The binder covers a mostly helical face of its target, a carrier domain-containing protein from Actinomycetes. That face offers a hydrophobic patch bordered by acidic side chains, and beside it a loop with backbone groups free to form hydrogen bonds.

Target sequence, possibly one domain of the protein: MDEHSVPDVLETVRGSIVTVVPEIGPAEVTREASMADLGCNSIDRAEVIALTLERLGISVPVAEFQGLPDIGSLVDLLRKHL

Starting nanobody: QVQLQESGGGLVQPGGSLRLSCTASESVDRIYLEGWYRQISGKERELVARIEVENGKTDYSDSVKGRFTITRDNTKNTVYLQMNSLKRGDTAVYYCNALIVVGGYLKGIWGQGTQVTVSS

Folding the sequences together gives this model.
Amino acid sequence: MDEHSVPDVLETVRGSIVTVVPEIGPAEVTREASMADLGCNSIDRAEVIALTLERLGISVPVAEFQGLPDIGSLVDLLRKHL
Amino acid sequence: QVQLQESGGGLVQPGGSLRLSCTASESVDRIYLEGWYRQISGKERELVARIEVENGKTDYSDSVKGRFTITRDNTKNTVYLQMNSLKRGDTAVYYCNALIVVGGYLKGIWGQGTQVTVSS
Repeated sequence: MDEHSVPDVLETVRGSIVTVVPEIGPAEVTREASMADLGCNSIDRAEVIALTLERLGISVPVAEFQGLPDIGSLVDLLRKHL
Repeated sequence: QVQLQESGGGLVQPGGSLRLSCTASESVDRIYLEGWYRQISGKERELVARIEVENGKTDYSDSVKGRFTITRDNTKNTVYLQMNSLKRGDTAVYYCNALIVVGGYLKGIWGQGTQVTVSS
């Protein structure tokens, strides 16, 4: 699979965050940011995960979501399951 | 395979009430989040209400706050949306959504939708 056909996971996560919390600007969603620092509470985070999993068409073992410090680690985790 | 089944839609006059229900087709290991979205014809799907199952915390869109109430019956594994003071602008297909665990895997799933029509 070439790079042009690989889903843009970061962009999918960014789109989900903006959908759930419209006050967050897309440019604020970087690999180094955390959802908590962007203003997402626990229910926002769960919804972002739900939308992103559905949009990517994947399922991820629940244990793998523990301990993710930032959006970059979430993106990297999701990429492994494509 | 787990599916969400919505019910309770229909035709109602402005100012009326409906209660939507959403039930999982099978038992799941865990439900983290349940919610309702709606799609008004010609528009993007939008959040209506959601509930975090573990702690009961709820959230509502501004357009429905004070009129709609999301609740959950844990014994029936069913989430409800009580819709009061319905307006013509609430006409939409309403979708149940959930973040669940099945077989140790986290999944986002959607129901098929139920039509709500507010018309005189």

Numbering runs sequentially along each chain, with no antibody scheme. Initially, the binder's CDR1, CDR2 and framework meet target residues Ser42 to Glu54, while CDR3 reaches from that helix to target Ser59 through Val62. The structures and binding effects here all come from computer modelling, so treat them as plausible guesses rather than measurements.

Round 1 tries Glu52→Tyr/Gly104→Leu, which is predicted to bind far more weakly than the starting design. Binder Glu52 originally hydrogen-bonds to target Ser42 and rests on Ile43, while binder Gly104 pairs its backbone with that of target Val62. The variant cannot be placed reliably, and this round alone cannot assign the blame.

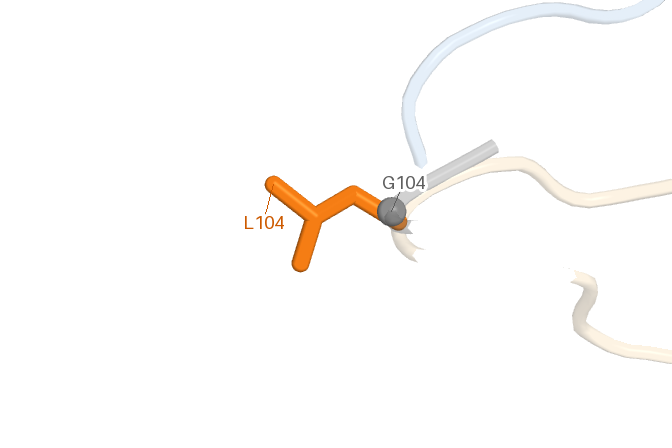
Gly104→Leu with the old residue gray and the new one orange; target residues, blue in close-ups, are too distant to appear here. The close-ups each come from a single predicted structure, whose polar contacts are dashed; the description keeps to bonds found in a majority of the models.

Round 2, Gly104→Phe/Leu106→Ile, also underperforms the start badly in silico. Binder Leu106 normally nestles against target Leu53, Val62 and Phe65 and makes a backbone hydrogen bond to Val60. Isoleucine branches closer to the backbone and might fit that patch poorly, but with two substitutions and no dependable structure, this is only an inference.

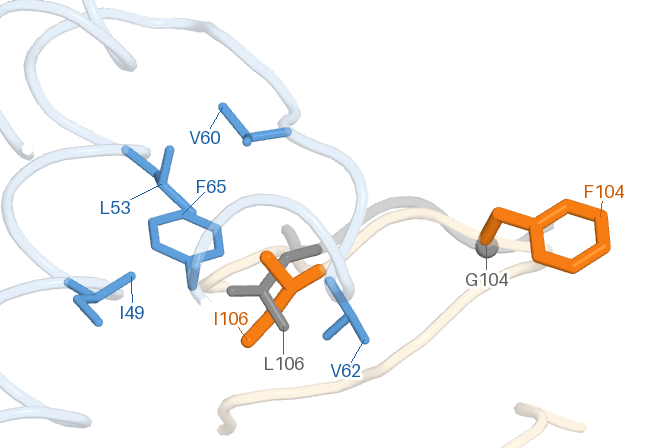
Gly104→Phe/Leu106→Ile with target Ile49, Leu53, Val60, Val62 and Phe65.

In round 3, Leu99→Phe gives a poorer predicted binder than the start. Leu99, in the binder's CDR3, lies on target Ala46 and Ala50. Alanines let a partner approach a helix closely, so a rigid ring may be too bulky here, although the variant's placement is too uncertain to show a clash.

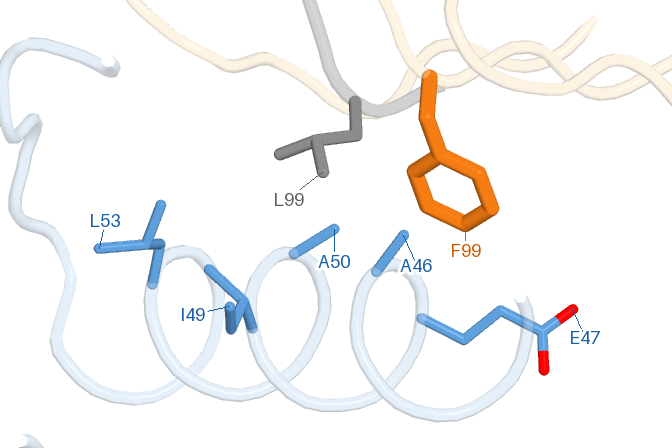
Leu99→Phe beside target Ala46, Glu47, Ile49, Ala50 and Leu53.

Round 4 tests Gly104→Leu alone, and predicted affinity is higher, making this the running best. The backbone hydrogen bond to target Val62 persists, the leucine adds no contact, and binder Tyr32 loses touch with that same valine, so the contacts do not explain the gain. The result does point to Glu52→Tyr as the likely problem in round 1.

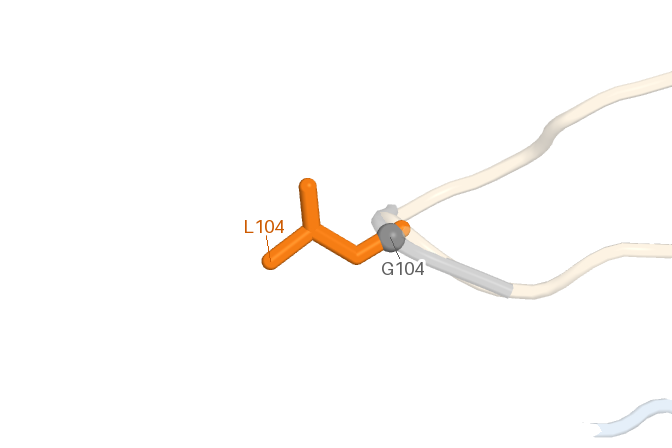
Gly104→Leu, with no target residue near enough to draw.

With Lys57→Arg/Lys107→Met in round 5, the design is predicted to bind more tightly, and both substitutions carry forward. Binder position 57 in CDR2 only grazes target Ile43 either way, and position 107 in CDR3 stays against target Ser59. Elsewhere, binder Arg50 gains a salt bridge to target Glu47. That bridge may help, as may methionine's long uncharged chain, but neither substitution can be credited separately.

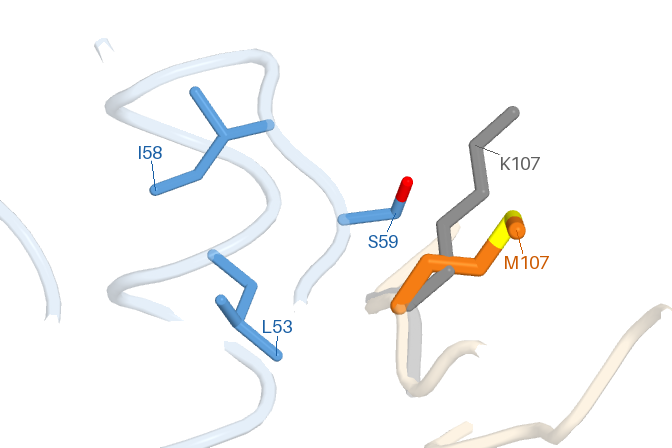
Lys107→Met near target Leu53, Ile58 and Ser59.

Round 6 brings Leu106→Ile/Gly108→Arg, and predicted affinity is much lower than for the running best. The new binder Arg108 forms a salt bridge with target Glu47, where glycine hardly reached the target, but the whole binder shifts. Its Ile106 sits on target Ala46, Ala50 and Val62, giving up Leu53, Phe65 and the backbone bond to Val60. Binder Tyr37 also loses target Glu47. One new charge pair apparently cannot pay for so much disruption.

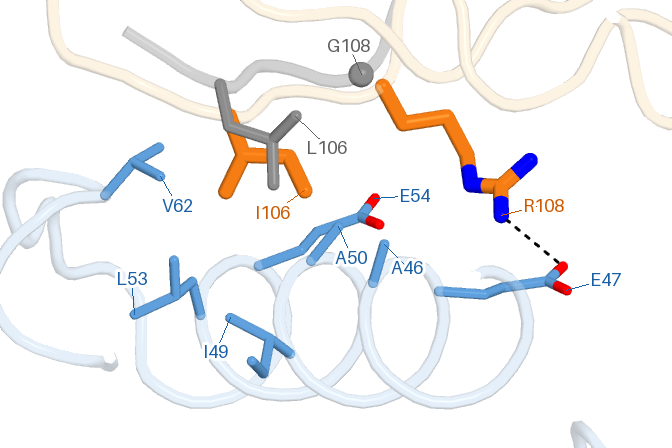
Leu106→Ile/Gly108→Arg, with the old binder overlaid on the new pose, near target Ala46, Glu47, Ala50, Leu53 and Val62.

Round 7 makes the reversal Leu104→Gly, and predicted affinity is essentially unchanged, so the running best keeps leucine. The backbone bond to target Val62 survives, and binder Tyr32 regains its contact there. Leucine's earlier advantage does not recur in this background, suggesting that the backbone matters more than the side chain.

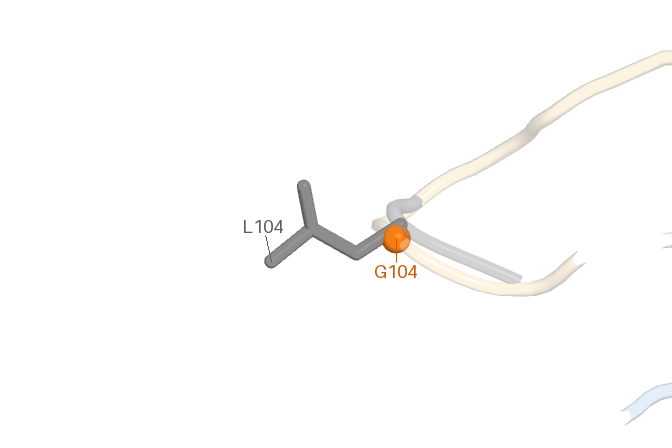
Leu104→Gly, with no target residue within drawing distance.

Tyr105→Phe/Leu106→Pro, in round 8, is a far poorer predicted binder. Binder Tyr105 had lain along target Ser59, Val60 and Pro61, and phenylalanine removes only its hydroxyl. Proline removes both leucine's reach and the backbone NH, which could break the pairing with target Val60. That makes proline the likelier culprit, though no reliable complex emerges to confirm it.

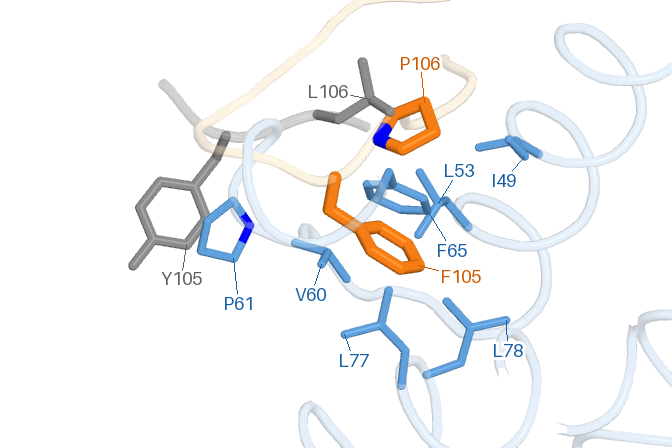
Tyr105→Phe/Leu106→Pro laid onto the earlier pose, near target Leu53, Val60, Pro61 and Phe65.

Round 9, Arg30→Lys/Tyr105→Arg, outperforms the running best in silico and replaces it. Binder position 30 in CDR1 makes no lasting contact before or after. Binder Arg105 keeps tyrosine's packing against target Ser59 and Pro61, drops Val60, and hydrogen-bonds to both the side chain and backbone of Ser59. A long, flexible donor plausibly suits this loop, although the substitution is not isolated here. Target Glu47 meanwhile trades its bridge with binder Arg50 for a hydrogen bond with binder Asn97.

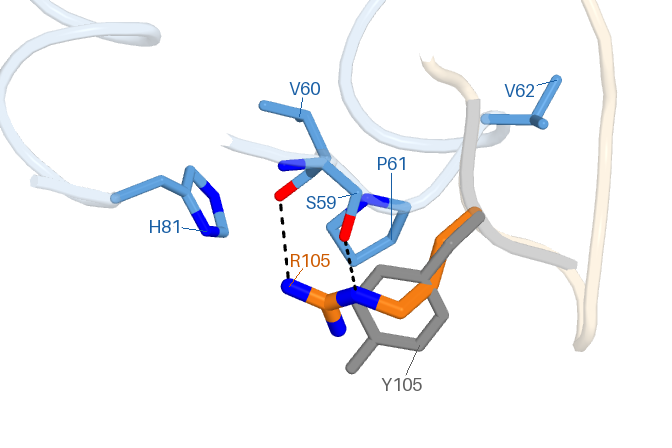
Tyr105→Arg with target Ser59, Val60, Pro61, Val62 and His81.

In round 10, Asn55→Ser is predicted to bind about equally well and is not kept. Neither side chain at this CDR2 position engages the target consistently. Target Glu47 switches back from binder Asn97 to Arg50, which hints that the two arrangements are of similar value.

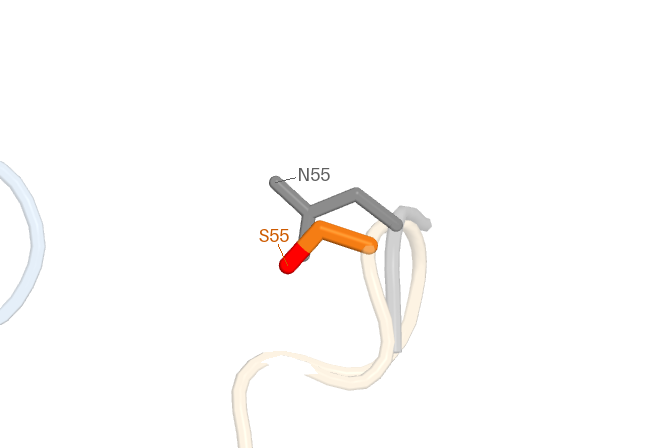
Asn55→Ser, with no target residue close enough to show.

Round 11 combines Leu99→Val/Leu106→Asn and is predicted to bind much more weakly. Valine shortens the side chain that reached target Ala46 and Ala50, while asparagine puts a polar amide where leucine met target Leu53 and Phe65. Either could undermine the hydrophobic contact, and the variant has no trustworthy placement.

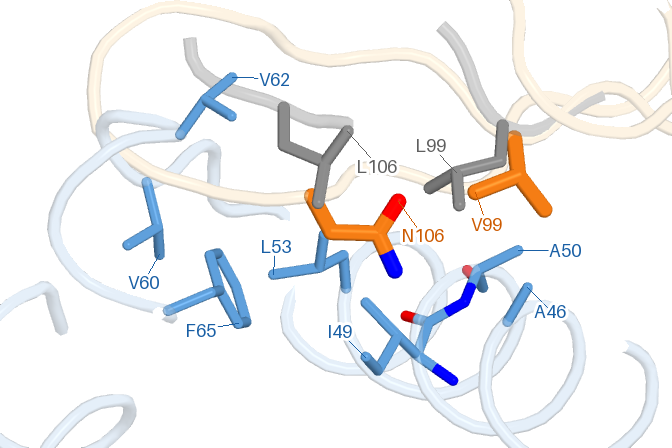
Leu99→Val/Leu106→Asn laid onto the earlier pose, near target Ala46, Ala50, Leu53, Val60 and Phe65.

For Leu33→Asn/Glu52→Tyr in round 12, predicted affinity is far lower. In CDR1, binder Asn33 hydrogen-bonds to target Glu47 but gives up leucine's packing against Ala46 and Glu47. Binder Tyr52 touches target Ile43, as glutamate did. Binder Leu99 picks up target Ile49, while binder Asn97 loses its bond to target Glu47. Lost hydrophobic cover may hurt, and the tyrosine is already suspect from round 1.

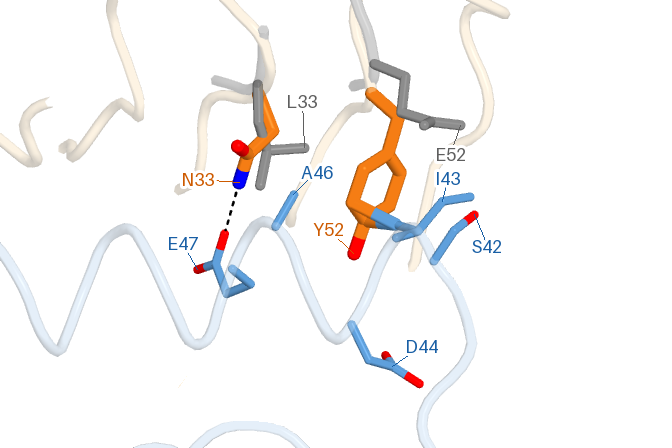
Leu33→Asn/Glu52→Tyr with target Ser42, Ile43, Asp44, Ala46 and Glu47.

Round 13, Leu99→Tyr/Val101→Ile, underperforms heavily in silico. Both substitutions enlarge CDR3 side chains that already touch the target, position 99 at the helix alanines and position 101 at target Val62. No convincing complex is modelled, but crowding would agree with the phenylalanine result in round 3.

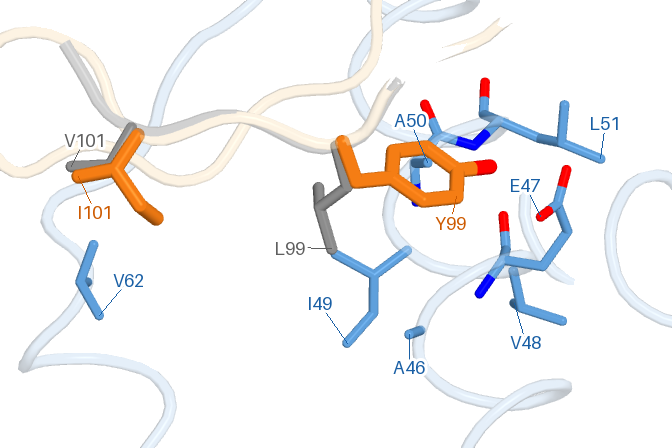
Leu99→Tyr/Val101→Ile laid onto the earlier pose, near target Ala46, Ile49, Ala50 and Val62.

Round 14 makes the single substitution Arg105→Ile, giving a much poorer predicted binder. Isoleucine still rests on target Ser59 and Pro61 but cannot make either of arginine's hydrogen bonds to Ser59, and binder Val101 slips off target Val62. This supports the idea that arginine contributes through polar contacts as well as packing.

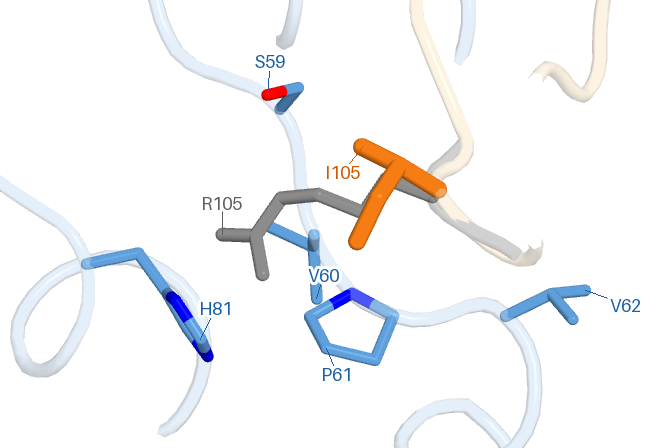
Arg105→Ile beside target Ser59, Val60, Pro61, Val62 and His81.

In round 15, Leu99→Val/Arg105→Lys is predicted to bind far more weakly. Lysine keeps the charge but lacks the branched guanidinium group that suits multiple hydrogen bonds to target Ser59, and valine again shortens the reach toward the target helix. With the variant's position unresolved, the two effects cannot be separated.

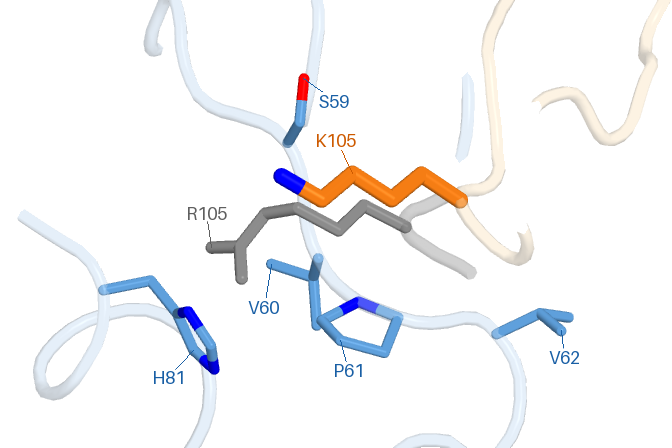
Arg105→Lys with target Ser59, Val60, Pro61, Val62 and His81.

Round 16 tries Leu33→Phe, a better predicted binder that becomes the running best. The ring keeps leucine's contacts with target Ala46 and Glu47 and extends to Ile43, so a broader nonpolar face seems to suit this end of the helix. Binder Glu52 now packs against and hydrogen-bonds to target Ser42, and binder Arg50 regains its bridge to target Glu47. These gains apparently outweigh the lost packing of binder Arg50 on target Asp44 and binder Val101 on target Val62, and the lost hydrogen bond from binder Asn97.

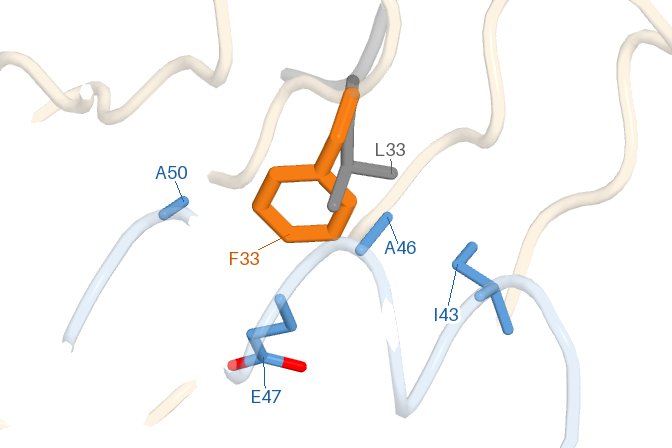
Leu33→Phe against target Ile43, Ala46, Glu47 and Ala50.

With Glu52→Phe/Met107→Asn in round 17, predicted affinity is much lower. Binder Phe52 still touches target Ile43 but cannot hydrogen-bond to Ser42, and the shorter binder Asn107 only brushes target Leu53 and Ser59. Binder Phe33 also slides from target Ile43 toward Ala50. Both substituted positions lose contact, so either may be responsible.

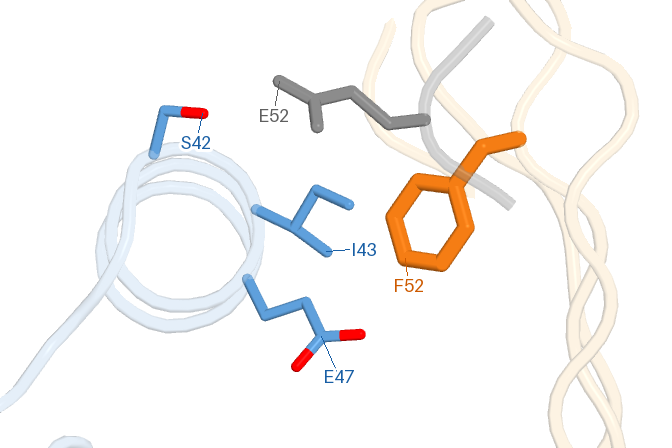
Glu52→Phe near target Ser42, Ile43 and Glu47.

Round 18, Asp59→Leu/Met107→Gln, underperforms the running best by a wide margin in silico. Binder position 59 in CDR2 goes from grazing target Ile43 to grazing Asp44, and binder Gln107 keeps methionine's contact with target Ser59. The damage may be indirect: binder Glu52 loses target Ser42 and binder Phe33 loses target Ile43, even though binder Arg50 and Asn97 gain contacts with target Glu47.

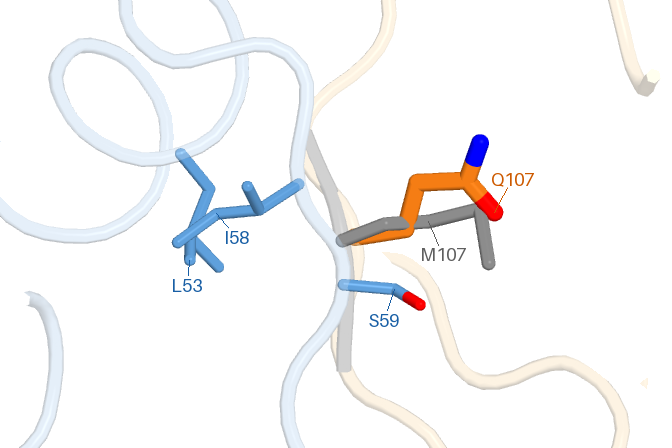
Met107→Gln near target Leu53, Ile58 and Ser59.

The overall best is the round 16 design, which carries Arg30→Lys/Leu33→Phe/Lys57→Arg/Gly104→Leu/Tyr105→Arg/Lys107→Met. It is predicted to bind far more tightly than the start, with a confidently modelled interface.

Final sequence: QVQLQESGGGLVQPGGSLRLSCTASESVDKIYFEGWYRQISGKERELVARIEVENGRTDYSDSVKGRFTITRDNTKNTVYLQMNSLKRGDTAVYYCNALIVVGLRLMGIWGQGTQVTVSS

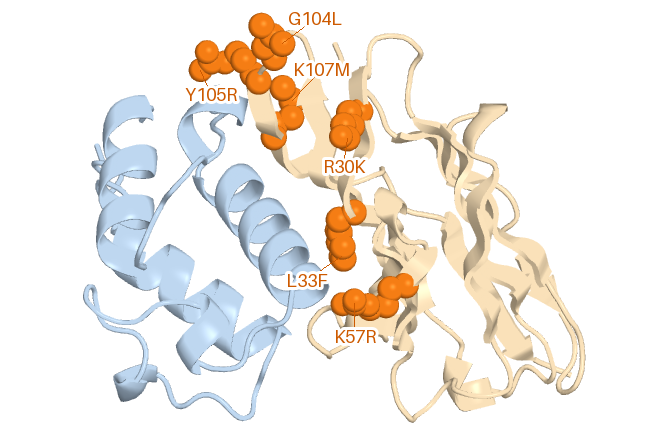
The whole final complex, with the target pale blue, the binder pale orange and side chains that differ from the start as orange spheres.

Over the target's hydrophobic patch, the predictions favor nonpolar side chains of the right shape: binder Phe33 across target Ile43 and Ala46, binder Leu99 on target Ala46, Ile49 and Ala50, and binder Leu106 against target Leu53 and Phe65. Around the patch they favor polar partners, with binder Arg50 bridging target Asp44 and Glu47, and binder Glu52, Tyr37 and Trp110 hydrogen-bonding to target Ser42, Glu47 and Glu54 respectively. Along the loop, they favor backbone pairing from binder positions 104 and 106 to target Val62 and Val60, with binder Arg105 hydrogen-bonding to target Ser59 and binder Met107 packed beside it.

The clearest things to avoid in the binder, by these predictions, are an aromatic ring at 99 and swapping Arg105 for an aliphatic residue. Aromatics at 52, valine at 99, amides at 33 or 107 and replacements for Leu106 also look unfavorable, though that evidence comes from paired substitutions.